# A nanobody along the strand of an NAD(P)-binding domain

The surface we are looking at is a short strand with its flanking loops and helices, on an NAD(P)-binding domain-containing protein from Clupeocephala. Valines line the strand, and charged side chains surround it. Our binder is a nanobody, and all the structures and outcomes here come from modelling, not measurement.

Target: MSDSIKNVAIFGATGMTGLATLPIAVAAGYNVTVLVRDPAKLPDDHKASRVVVGDVLKKDDVKKTLEGQDAVIIILGTRNDLT

Starting nanobody: EVQLLESGGGLVQPGGSLRLSCAASGRTSSIYVMGWFRQAPGKGREFVATIDRTGKKPYYGDSVKGRFTISRDNSKNTAYLQMNSLRAEDTAVYYCAAGNTWDYKDGPAKFLDYWGQGTQVTVSS

Here is the predicted structure of the unmutated complex.
Amino acid sequence: MSDSIKNVAIFGATGMTGLATLPIAVAAGYNVTVLVRDPAKLPDDHKASRVVVGDVLKKDDVKKTLEGQDAVIIILGTRNDLT
Amino acid sequence: EVQLLESGGGLVQPGGSLRLSCAASGRTSSIYVMGWFRQAPGKGREFVATIDRTGKKPYYGDSVKGRFTISRDNSKNTAYLQMNSLRAEDTAVYYCAAGNTWDYKDGPAKFLDYWGQGTQVTVSS
């Protein structure tokens, strides 16, 4: 296991799997960054280190999400209808 | 595409109060975070306060904790900074800032895309 992985970005964090994954990753000690279209879907007590409100199809939003990350988790396995 | 307009600055005596307003216009749906920064002459820009879209998660710089309160009214796309118990060291130009990204670890200024022109607050006898 690499001890160098500390900062993790999650794409798809407000889908069913993503909402389950975010608190697990935080509890494991990672600094978690999420890209979300609708921040209201995040629990009020989320512990994400960075929240980017935007769209995976927009370069600037993706760049902000990936800034300084050691690893990326992609949870985009459902419909691509405006997520 | 977002314009920020600060108001409410002025001259006030030590111990006094001021309320700053920052009205956002343009593509305001892209705004998740609104906040305030300040810069005194000859000093770097200092974080003052931020608040997310919910209005429930304010954050304050250590020098203003307990004296300043940030709030926002999303129906008016406006953030407010209530400044109480003002001191001479609070004298600065206060800048409103906004963006779609909040970074709790690396500091709030890095990803804020939109900045106002600033409003002067002077605390003097």

Numbering runs sequentially along each chain, without an antibody scheme. In the nanobody's CDR3, N100, W102 and Y104 make backbone hydrogen bonds to target V53, V51 and S49, respectively. Nearby charges pair with target R50, K64 and E67, while Y32 in CDR1 rests on target P39, V51 and V53. Every replacement is in the binder, and each design is compared with the working design, the best so far.

## CDR3 against target R50, K64 and E67

K57L/T101L is predicted to make the nanobody bind far worse. K57, in CDR2, only grazes target D44 and H46, while T101 lies against target R50 and V52. Leucine may be awkward in that space, but the variant has no reliable pose to tell us.

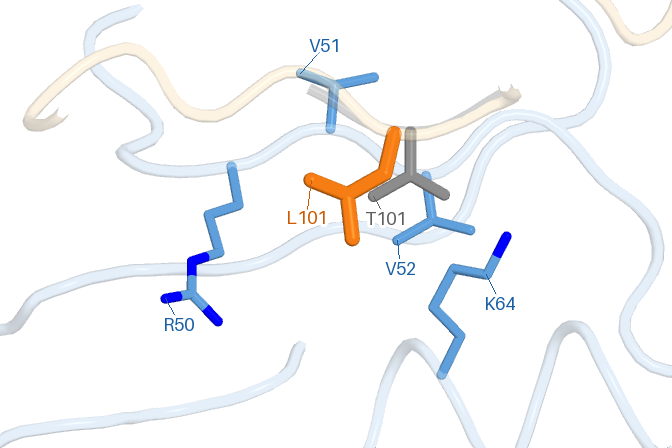
T101L beside target R50, V51, V52 and K64, with the old side chain gray, the new one orange and the target blue. Each close-up shows one of several predicted models, with close polar atoms joined by dashes; a bond that most other predictions lack is treated as absent in the text.

With D106L/F111I, we expect binding to weaken sharply. D106 forms a salt bridge with target R50, and F111 lies across target R50, K64 and E67. The model cannot place this variant confidently, perhaps because a charge and a broad ring disappear together.

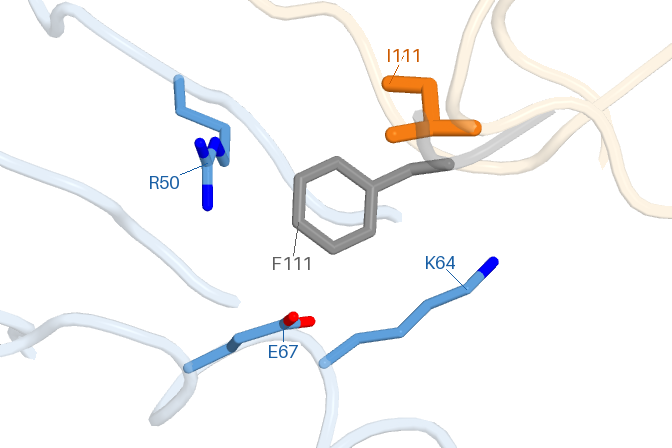
F111I with target R50, K64 and E67.

Following D103K/K110N, the predicted complex is much less stable, and no dependable pose emerges. D103 pairs with target R50, and K110 with target E67. Lysine at 103 would face a like charge, and neutral asparagine cannot form a salt bridge.

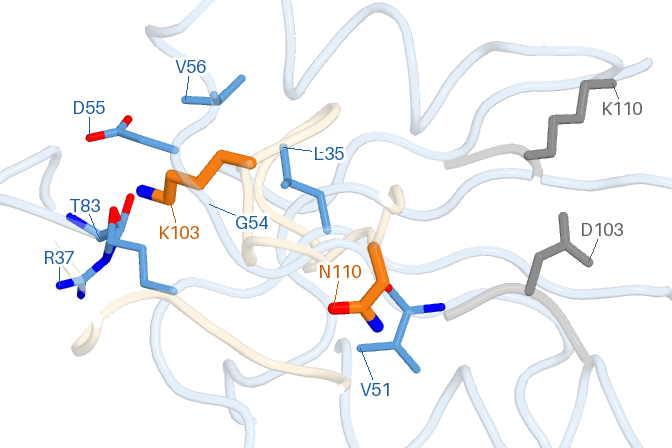
D103K/K110N laid onto the earlier design's pose, with target residues including L35, R37, V51 and D55.

T101V/D113E outperforms the working design in the prediction. Valine swaps threonine's hydroxyl for a methyl, still touching target R50 and V52 and now reaching K64. The longer E113 keeps the salt bridge to target K64. Better nonpolar packing is a plausible explanation, though either replacement could contribute. We carry both forward.

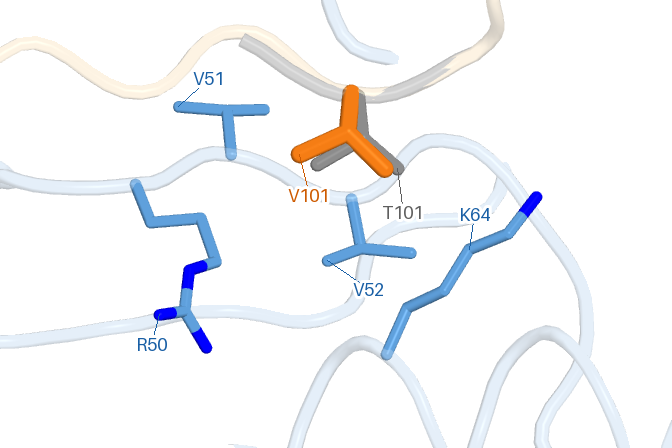
T101V with target R50, V51, V52 and K64.

## Around target S49 and V51

R53K/Y104F is predicted to hinder binding. Binder R53 brushes target P39 and V53, whereas lysine makes no lasting contact. F104 keeps the backbone bond to target S49 but stops packing against it, and binder Y32 loses target V51. The interface seems to loosen.

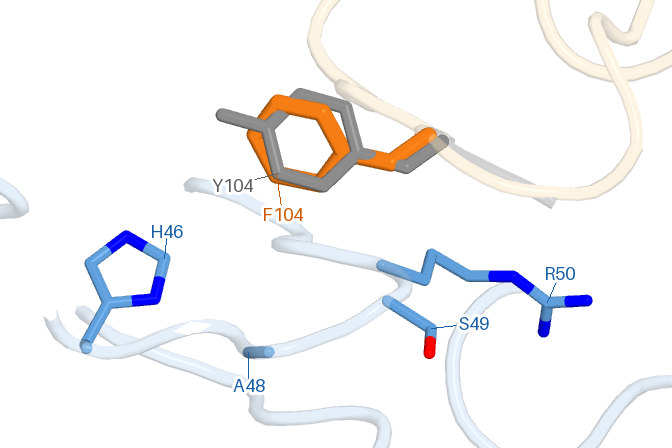
Y104F with target H46, A48, S49 and R50.

V101I/Y104E makes the modelled binding worse. Isoleucine keeps target V52 and K64 but loses R50, and E104 preserves the contacts with target S49. Binder Y32, R53 and T54 gain contacts, yet N100 loses its hydrogen bonds to target D61 and K64, and D106 its bridge to target R50. Those polar losses may outweigh the gains.

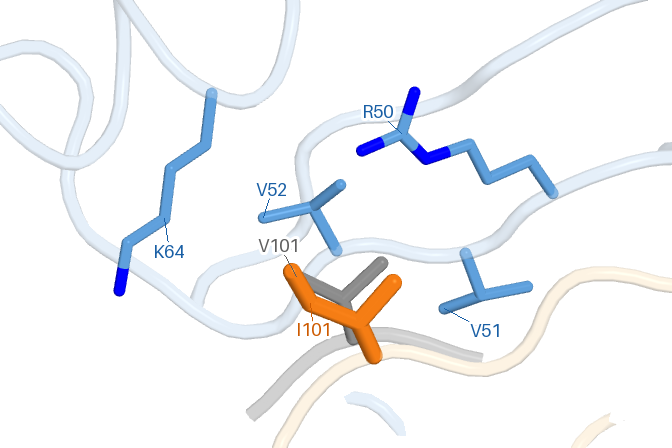
V101I with target R50, V51, V52 and K64.

When we apply Y104I/K110N, predicted binding falls steeply. Y104 bonds to and leans on target S49, while K110 packs and pairs with target E67. Losing that charge may matter, but without a trustworthy pose we cannot separate the effects.

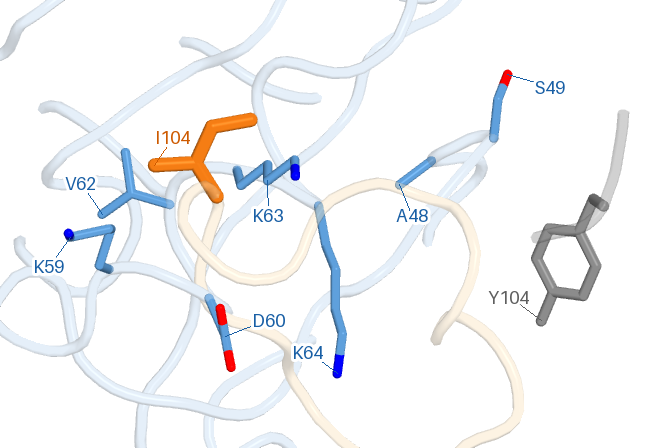
Y104I laid onto the earlier design's pose, with target residues including A48, S49, K63 and K64.

After K57Y/F111L, the computed complex is far less stable, with no settled pose. K57 hardly reaches target D44, whereas F111 spans target R50, K64 and E67. Leucine, like isoleucine, is hydrophobic but lacks a flat face, which may be what those long side chains need.

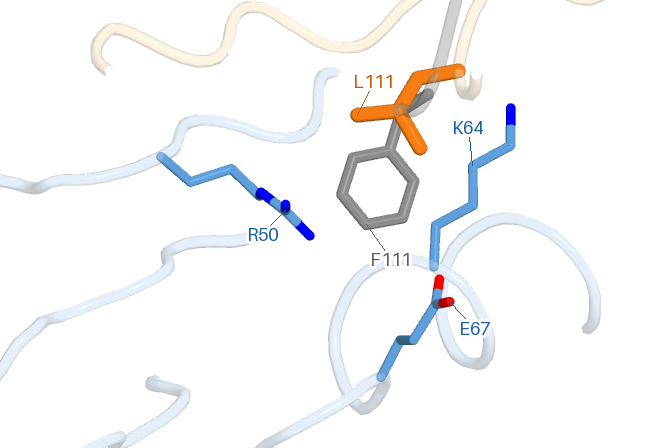
F111L with target R50, K64 and E67.

V33A/W102Y beats the working design in the model. Position 33 has no steady target contact either way, and Y102 keeps tryptophan's backbone bond to target V51. Binder Y104 gains packing on target H46, while K110 stops packing on target E67. The smaller side chains may let the loop settle differently, though the contacts give no clear explanation. Both replacements stay.

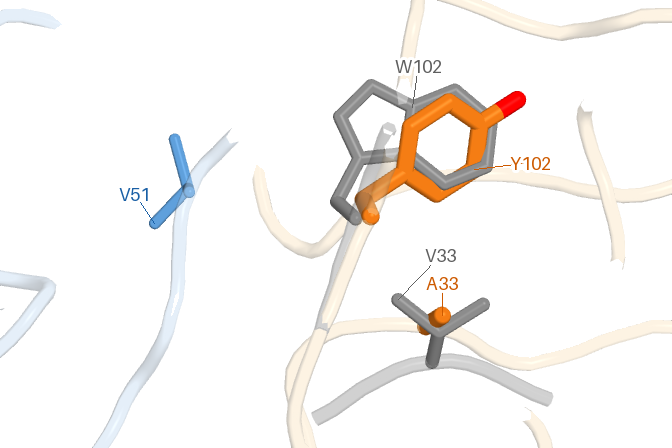
W102Y/V33A with target V51.

## From the strand to the neighbouring helix

V101L/D106T is expected to hinder binding severely. Leucine touches the same target residues as valine: R50, V52 and K64. Threonine, however, gives up the salt bridge to target R50, and binder F111 also loses that arginine. Weaker engagement of R50 may be responsible, though leucine is not cleared.

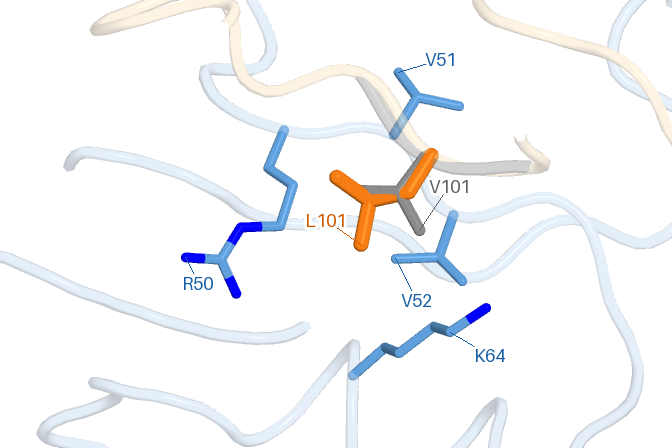
V101L with target R50, V51, V52 and K64.

N100V/F111I leaves the nanobody a much poorer predicted binder, with no convincing pose. N100 hydrogen-bonds to the backbone of target V53 and to target D61 and K64. Valine's side chain cannot make such bonds, and isoleucine again removes the ring over target R50, K64 and E67.

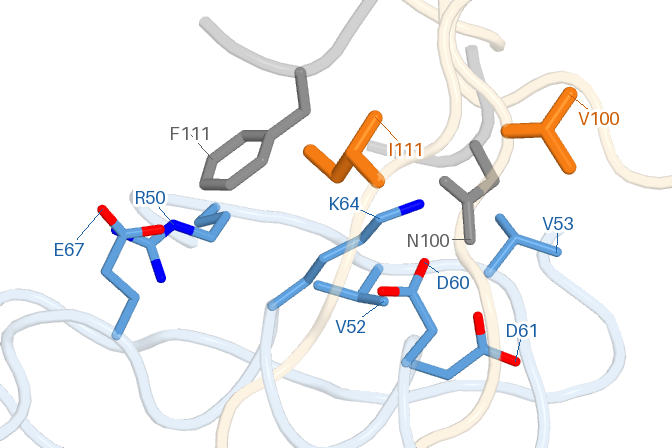
F111I/N100V laid onto the earlier design's pose, with target R50, V53, D61, K64 and E67 among those drawn.

Apply V101I/Y104R, and the modelled interaction weakens greatly. I101 retains valine's partners. R104 keeps target S49 but trades target H46 for K47, and binder F111 loses target K64. Another positive charge may be unwelcome here, although these modest shifts hardly explain so large a drop.

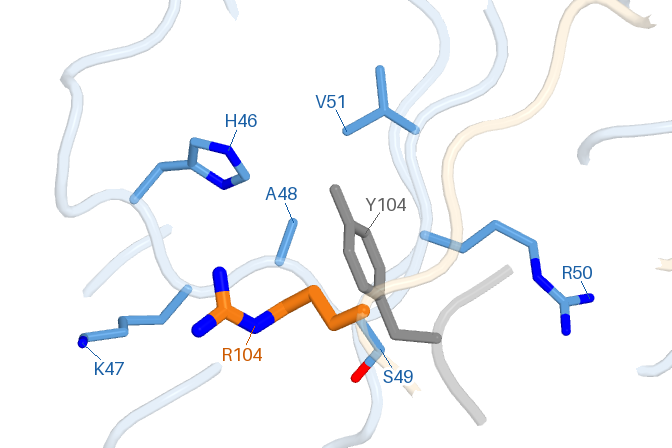
Y104R with target H46, K47, A48, S49, R50 and V51.

Following K110R/F111Y, the complex is predicted to be more stable. Arginine keeps the salt bridge to target E67, without lysine's close approach to the positive target R50. Tyrosine stops packing on target R50 and E67, but keeps K64 and hydrogen-bonds to E67. Less repulsion and the new bond could both help, and the pair joins the working design.

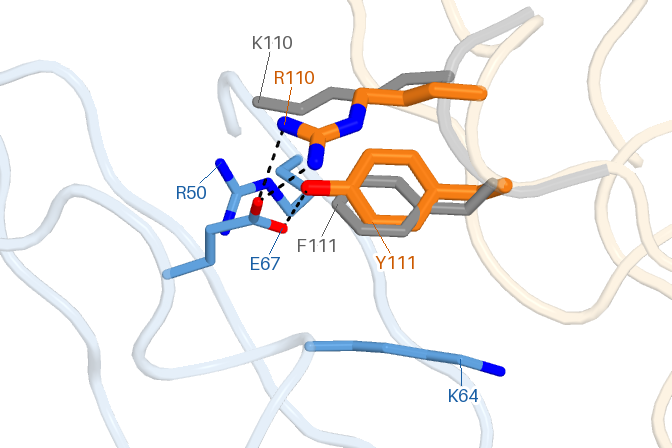
F111Y/K110R with target R50, K64 and E67.

N100S/R110K falls far below the working design in the prediction. Serine keeps its backbone bond to target V53 and its bond to target K64, but loses D61 and the other V53 contacts, perhaps because it is shorter. K110 now makes no steady contact. Binder D103 loses its bridge to target R50, and Y111 lets go of target K64 and E67.

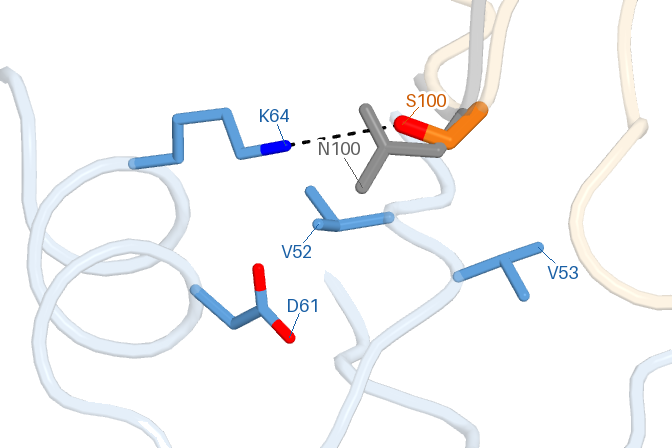
N100S with target V52, V53, D61 and K64.

Y102A/E113R is computed to hinder binding badly, and its pose is unresolved. Y102 bonds to target V51 through its backbone, which alanine could still do, although the ring may support the loop. Arginine at 113 would turn attraction to target K64 into repulsion.

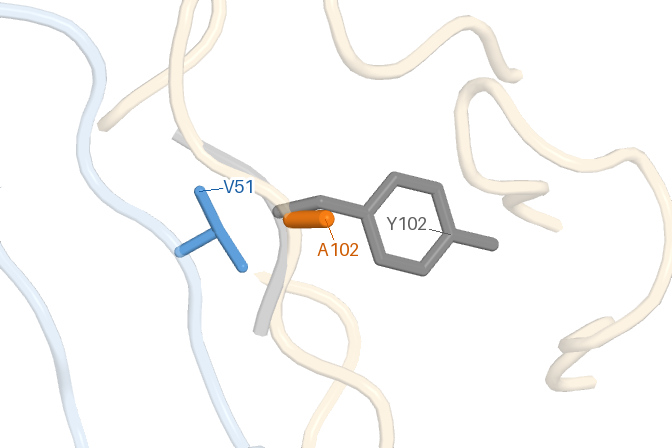
Y102A with target V51.

## CDR1 and the flanks of CDR3

S29Y/Y111R makes predicted binding far worse. S29 just skims target V53, and tyrosine finds no steady partner. R111 pairs with target E67, but loses packing on K64 and brings positive charge near R50. Binder Y102 and Y104 gain packing, while Y32 loses target P39, H46 and V51. A new salt bridge apparently does not offset these costs.

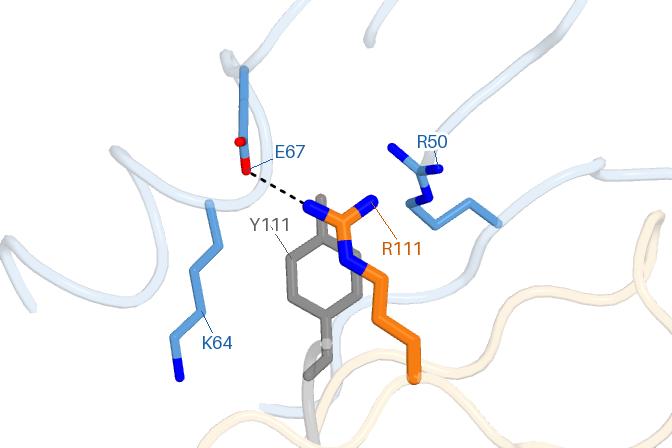
Y111R with target R50, K64 and E67.

With S29N/Y104H, we expect binding to weaken. N29 loses serine's faint touch on target V53, and histidine holds target S49 but not H46. Binder K57, K105 and Y111 gain packing, but Y32, R53 and T54 lose contacts with target H46, P39 and D44, respectively. The smaller ring may support this flank less well.

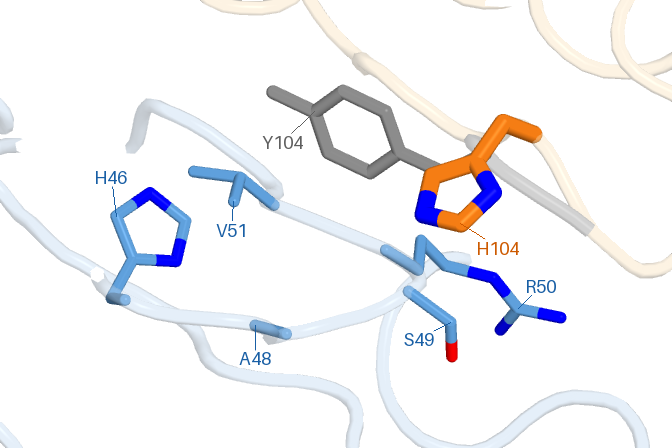
Y104H with target H46, A48, S49, R50 and V51.

## The whole interface

The best design carries V33A/T101V/W102Y/K110R/F111Y/D113E. It has a confidently modelled interface and is predicted to bind far better than the starting nanobody.

Final nanobody: EVQLLESGGGLVQPGGSLRLSCAASGRTSSIYAMGWFRQAPGKGREFVATIDRTGKKPYYGDSVKGRFTISRDNSKNTAYLQMNSLRAEDTAVYYCAAGNVYDYKDGPARYLEYWGQGTQVTVSS

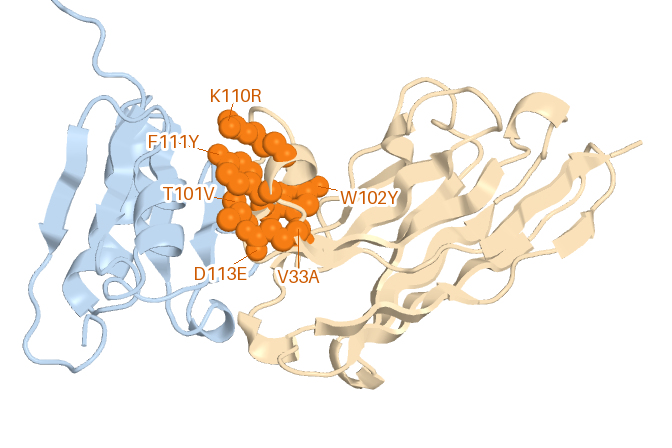
The final complex, with the target pale blue, the binder pale orange and side chains that differ from the start as orange spheres.

So what does this target want? Replacements came in pairs, so individual preferences remain inferences. The predictions favor backbone pairing from binder positions 100, 102 and 104 to target V53, V51 and S49. Along that stretch, they favor asparagine at 100 for hydrogen bonding, compact valine at 101 against target V52, and tyrosines at 102 and 104. Binder Y32 covers the adjoining hydrophobic patch.

Around the strand, they favor complementary charges: binder D103 for target R50, E113 for target K64, R110 for target E67, and the untested K56 for target D44. Position 111 suits an aromatic ring, preferably tyrosine, which can also bond to target E67. Binder D106 is worth keeping, since both designs replacing it fare poorly, though its salt bridge is not seen in the final model.

The predictions argue against positive charges facing target R50 or K64, a neutral residue at binder 110, aliphatic side chains at 111, larger ones at 101, and giving up N100 or Y104.